Designing a minibinder against a DUF4325 domain-containing protein

The starting design is a 94-residue, three-helix minibinder that lays its first two helices against the target, a DUF4325 domain-containing protein from Gammaproteobacteria.

Target sequence: MFDDLRKIVFQIMSNIFGPFAEDKEAAIKYRNNHLMPAVEQDEDILMDFADVKSAPHSFLSALLATAIGRMGMKAYKKIKIVNAAPEIRETIDYILDENT

Starting design: SSPEAAQQAQHDAQIISHRRQLIDVQKRFLAEVRRERAAGQKEPSEEIRILYKMIKQIISLLKFLMDDLGVKNPEAIRLFEEAKALLKKIEEAM

On the binder's second helix, M54, I58, L61, F64 and L65 cover a largely hydrophobic strip running from target F2 to I16 and Y30, while binder Q57 hydrogen-bonds to the backbone of target L46. The first helix lies alongside, reaching from target M1 to Q11.

All structures and outcomes here come from computation, not experiment. Each trial changes the best binder so far, called the reference, and is compared with it.

Problem: What does E to Q at position 82, in the third helix, do?

Solution: Predicted affinity is far lower, and no reliable binding arrangement emerges. Binder E82 has no lasting contact with the target, so the contacts leave this unexplained.

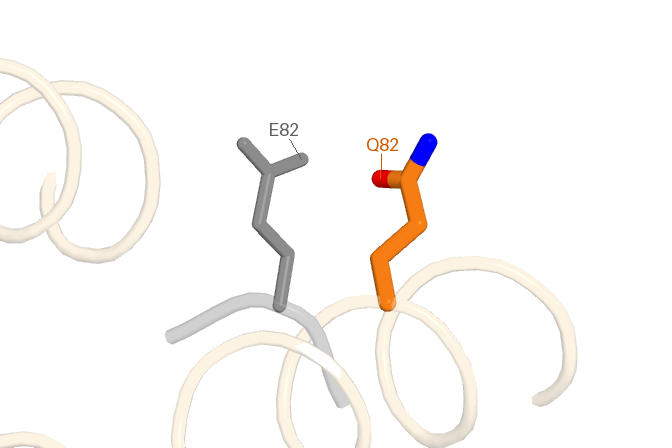
E to Q at position 82, with the old side chain gray and the new orange; target residues, blue in close-ups, are too distant to appear. Dashes in these pictures mark polar contacts in a single prediction; the text follows the consensus of the predictions, so the two can differ.

Problem: How do Q to W at position 21 and I to Y at position 55 fare?

Solution: The calculation strongly disfavors them and cannot place the binder reliably. Binder Q21 rests on target I8, and binder I55 on target L5. Aromatic rings may be too bulky here, though either change could be responsible.

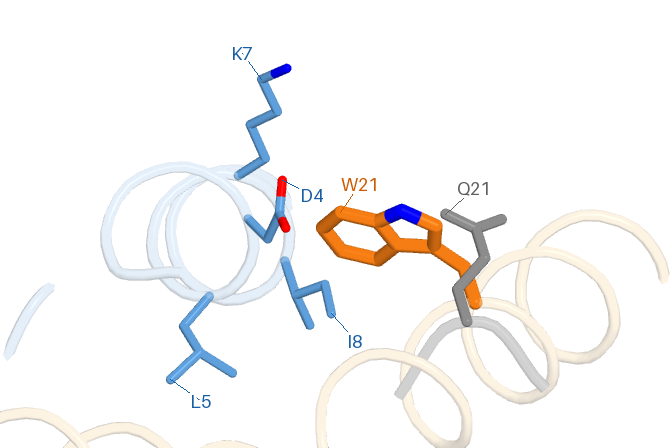
Q to W at position 21, near target D4, L5, K7 and I8.

Problem: What follows from I to T at position 15 with L to Q at position 61?

Solution: Computed binding goes down sharply, leaving the complex uncertain. Binder I15 makes no consistent contact, whereas L61 nestles among target I12, M13, Y30 and H34. Burying a polar amide there is the likelier cause.

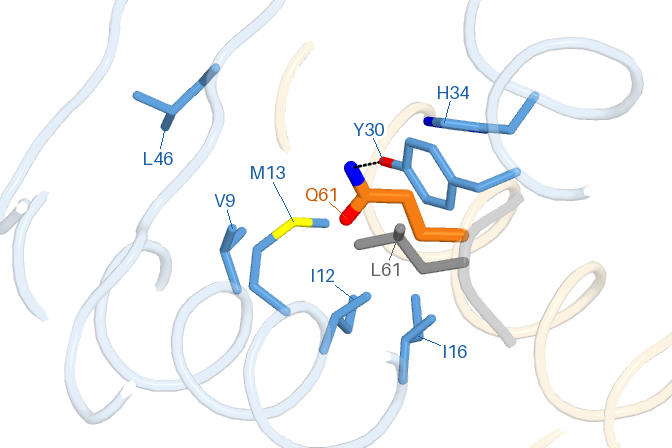
L to Q at position 61, among target I12, M13, Y30 and H34.

Problem: What about H to I at position 18 and D to F at position 68?

Solution: Predicted affinity is higher, and this becomes the reference. Binder I18 keeps the histidine's contact with target Q11 and adds I12. Where binder D68 only grazes target K29, F68 lies against target I16, A26 and K29. Both changes plausibly extend hydrophobic coverage, although binder I50 loses touch with target F2.

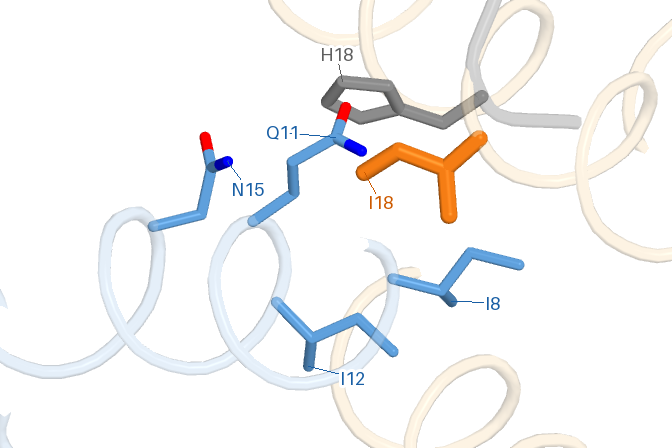
H to I at position 18, facing target I8, Q11, I12 and N15.

Problem: How does the binder respond to I to N at position 18 and L to A at position 61?

Solution: The pair is expected to reduce affinity greatly, and gives no dependable complex. Binder I18 and L61 both touch target I12, so a polar replacement and a much smaller one probably strip away hydrophobic packing.

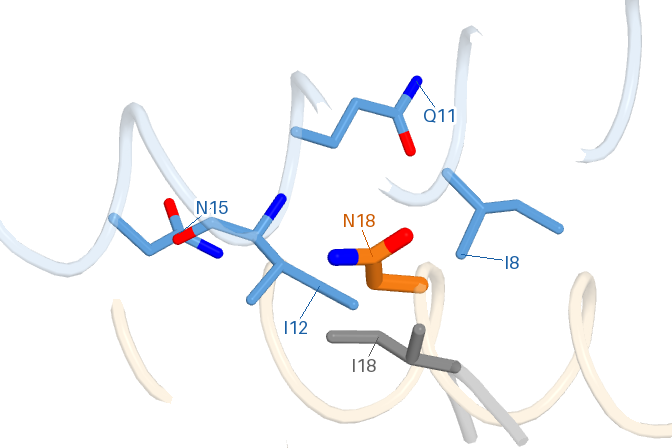
I to N at position 18, beside target Q11 and I12.

Problem: What comes of S to N at position 2 with K to E at position 89?

Solution: Computed binding is about the same, and the reference stays. Neither position, in the first and third helices respectively, engages the target before or after.

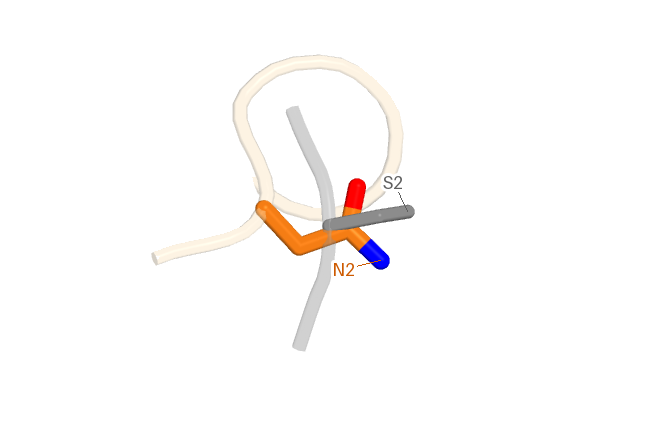
S to N at position 2, with no target residue near enough to draw.

Problem: How do Q to Y at position 57 and L to F at position 65 perform?

Solution: Predicted affinity is much lower, with no trustworthy placement of the binder. In the reference, Q57 meets target I45 and L46, and binder L65 meets target I12 and N15. Either larger ring might disturb the seating of the second helix.

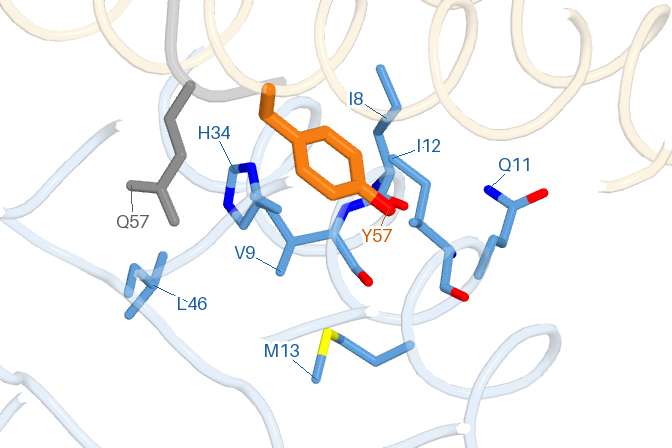
Q to Y at position 57, overlaid on the reference's pose near target V9, H34 and L46.

Problem: What happens with I to Y at position 18 and L to N at position 51?

Solution: Computed binding goes up, and both changes carry forward. Binder Y18 retains target Q11 and I12 and adds a hydrogen bond to N15, which an isoleucine side chain cannot make. Position 51 trades target M1 and F2 for L5, while binder I50 regains target F2. The new bond may help, but its share is not isolated.

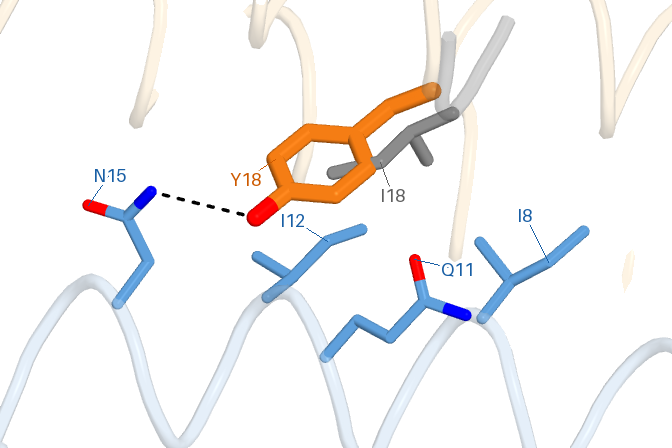
I to Y at position 18, beside target Q11, I12 and N15.

Problem: What is the effect of M to L at position 54 with Q to Y at position 57?

Solution: The pair is heavily disfavored by the calculation. Binder L54 keeps target F2, L5 and L46 but loses R6, while binder Y57 adds target V9, H34 and a hydrogen bond to Y30. Binder I58 and L65 lose target I8 and N15 respectively, perhaps reflecting a shifted helix.

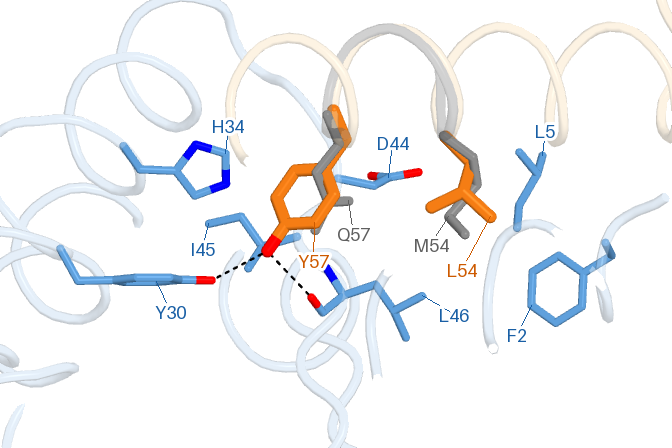
M to L at position 54 and Q to Y at position 57, with target F2, L5, Y30 and L46.

Problem: Where do N to V at position 51 and E to K at position 92 lead?

Solution: Predicted affinity is essentially unchanged, so neither is kept. Binder V51 only brushes target L5, and position 92 stays off the interface. The asparagine's closer contact appears dispensable.

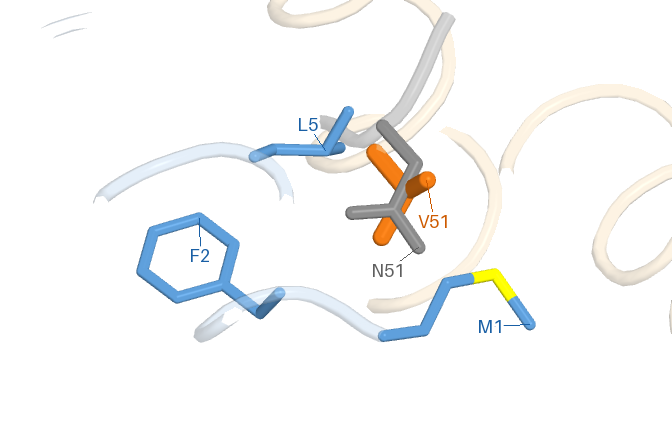
N to V at position 51, near target M1, F2 and L5.

Problem: What does I to Y at position 58 do?

Solution: Computed binding goes down steeply, and the binder finds no convincing position. Its I58 fits against target L5, I8 and V9, an aliphatic patch that probably lacks room for a tyrosine ring.

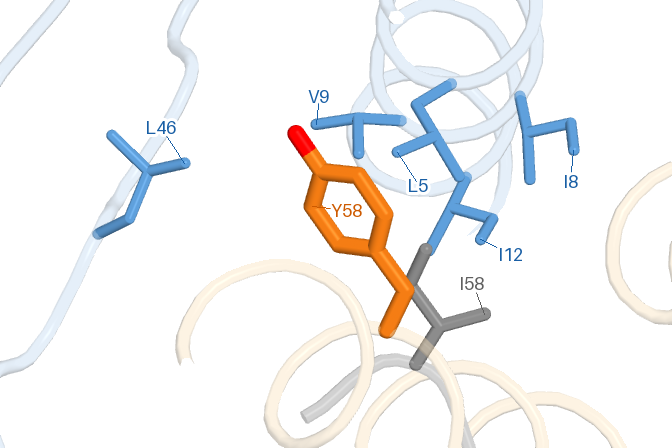
I to Y at position 58, among target L5, I8 and V9.

Problem: And R to M at position 28, in the first helix?

Solution: The calculation shows no real preference, and the reference stands. The arginine's salt bridge to target D4 gives way to faint contact with target M1 and D4, suggesting that this charge pair contributes little.

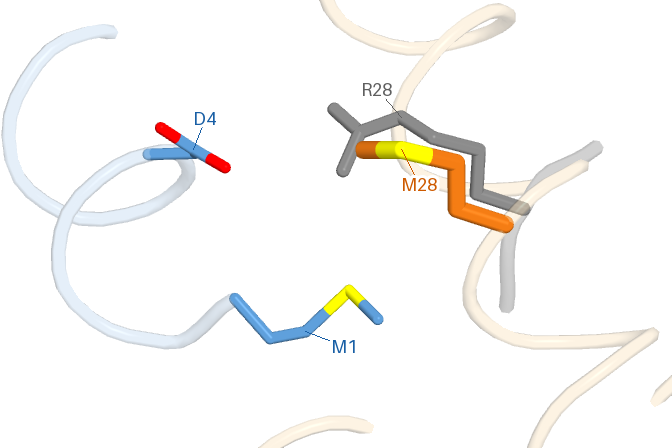
R to M at position 28, beside target M1 and D4.

Problem: How does Q to Y at position 57 fare alone?

Solution: Predicted affinity is far lower. Tyrosine keeps the bond to the target L46 backbone and adds target V9, H34 and a hydrogen bond to Y30. These contacts do not explain the loss, and show that touching more of the target need not improve a prediction.

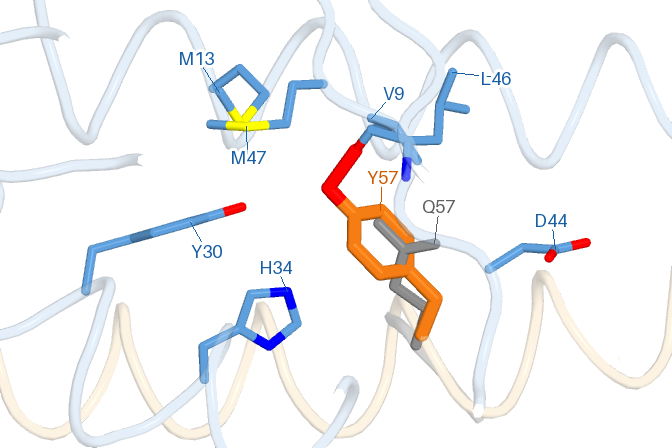
Q to Y at position 57, with target V9, Y30, H34 and L46.

Problem: What if R to M at position 28 accompanies I to M at position 58?

Solution: This is expected to reduce affinity substantially. The salt bridge disappears again, binder M58 and N51 both lose target L5, and binder Q21 loses its bond to target Q11. Since the change at 28 is neutral alone, suspicion falls on 58, where branched isoleucine may fit better than flexible methionine.

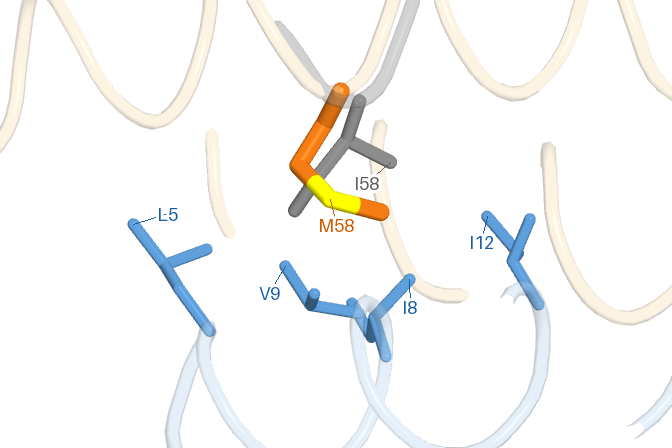
I to M at position 58, near target L5, I8, V9 and I12.

Problem: What does M to L at position 54 do by itself?

Solution: It is favored by the calculation and enters the reference. Leucine gives up target R6 but holds F2, L5 and L46, and its more compact shape may suit that hydrophobic cluster. The earlier loss alongside binder Y57 therefore seems due to the tyrosine.

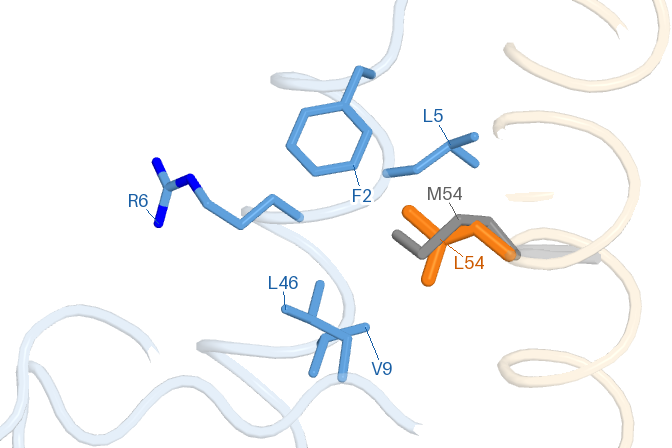
M to L at position 54, among target F2, L5, R6 and L46.

Problem: How about S to T at position 45, in a loop, with L to V at position 62?

Solution: The pair is expected to enhance affinity, and both are kept. Position 45 stays clear of the target, and valine touches target I12 more lightly than leucine does. Meanwhile binder L61 gains target V9 and binder F68 gains target I16, so the helix may settle more snugly, though neither change is tested alone.

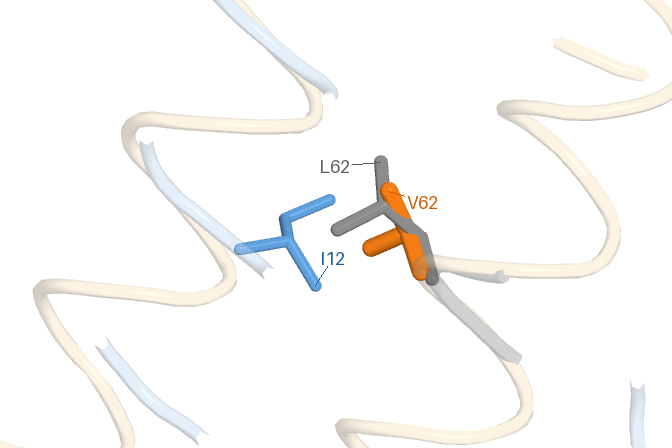
L to V at position 62, beside target I12.

Problem: What results from Y to I at position 18 and L to M at position 54?

Solution: Computed binding goes down a long way. Binder I18 keeps target I12 but loses Q11 and the bond to N15. Position 54 keeps its partners, while binder L61 loses target V9. Both changes reverse parts of earlier gains, so both may contribute.

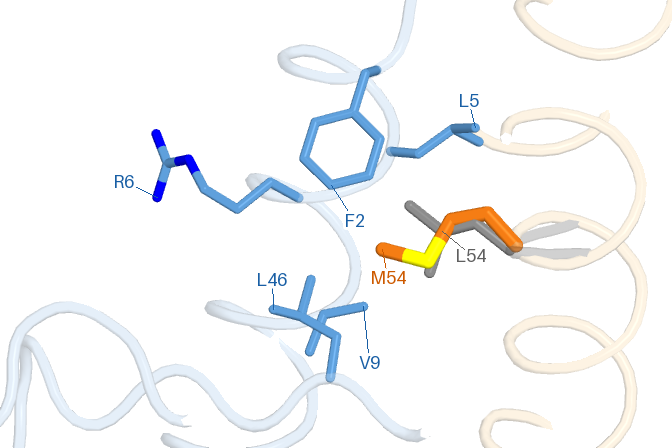
L to M at position 54, near target F2, L5 and L46.

Problem: What does F to Y at position 64 bring?

Solution: Predicted affinity is much lower. Binder F64 spans target I16, K29, Y30, N33 and H34, of which tyrosine keeps only Y30 and N33. Binder F68 also loses target I16 and A26. The added hydroxyl probably displaces the ring and unsettles its neighbor.

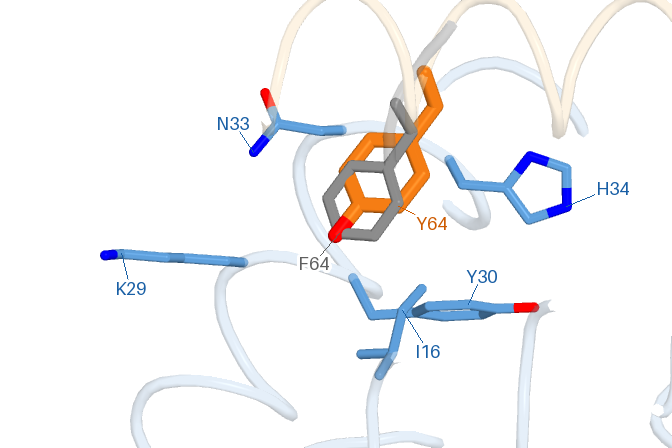
F to Y at position 64, with target I16, K29, Y30, N33 and H34.

The best design overall comes from the trial that introduces T45 and V62, and also carries Y18, N51, L54 and F68. Its predicted affinity is far higher than the starting design's, and its interface is modelled with confidence.

Final design: SSPEAAQQAQHDAQIISYRRQLIDVQKRFLAEVRRERAAGQKEPTEEIRINYKLIKQIISLVKFLMDFLGVKNPEAIRLFEEAKALLKKIEEAM

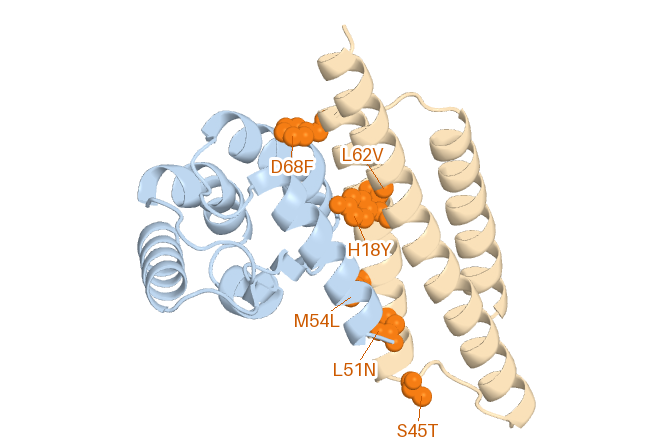
The final complex, with the target pale blue, the binder pale orange and side chains that differ from the start as orange spheres.

Against this target, the predictions favor a closely fitted hydrophobic face on the binder's second helix: leucine at 54 for target F2, L5 and L46, isoleucine at 58 for target L5, I8 and V9, leucine at 61 for target I12 and Y30, and phenylalanines at 64 and 68 around target I16 and K29. They also favor glutamine at 57, bonded to the target L46 backbone, and tyrosine at 18, reaching target N15. The evidence for 18, 61 and 68 comes only from paired changes, and positions 28 and 51 allow some latitude. The calculations argue against tyrosine at 57, 58 or 64 and, less directly, against methionine at 58 or a small or polar residue at 61.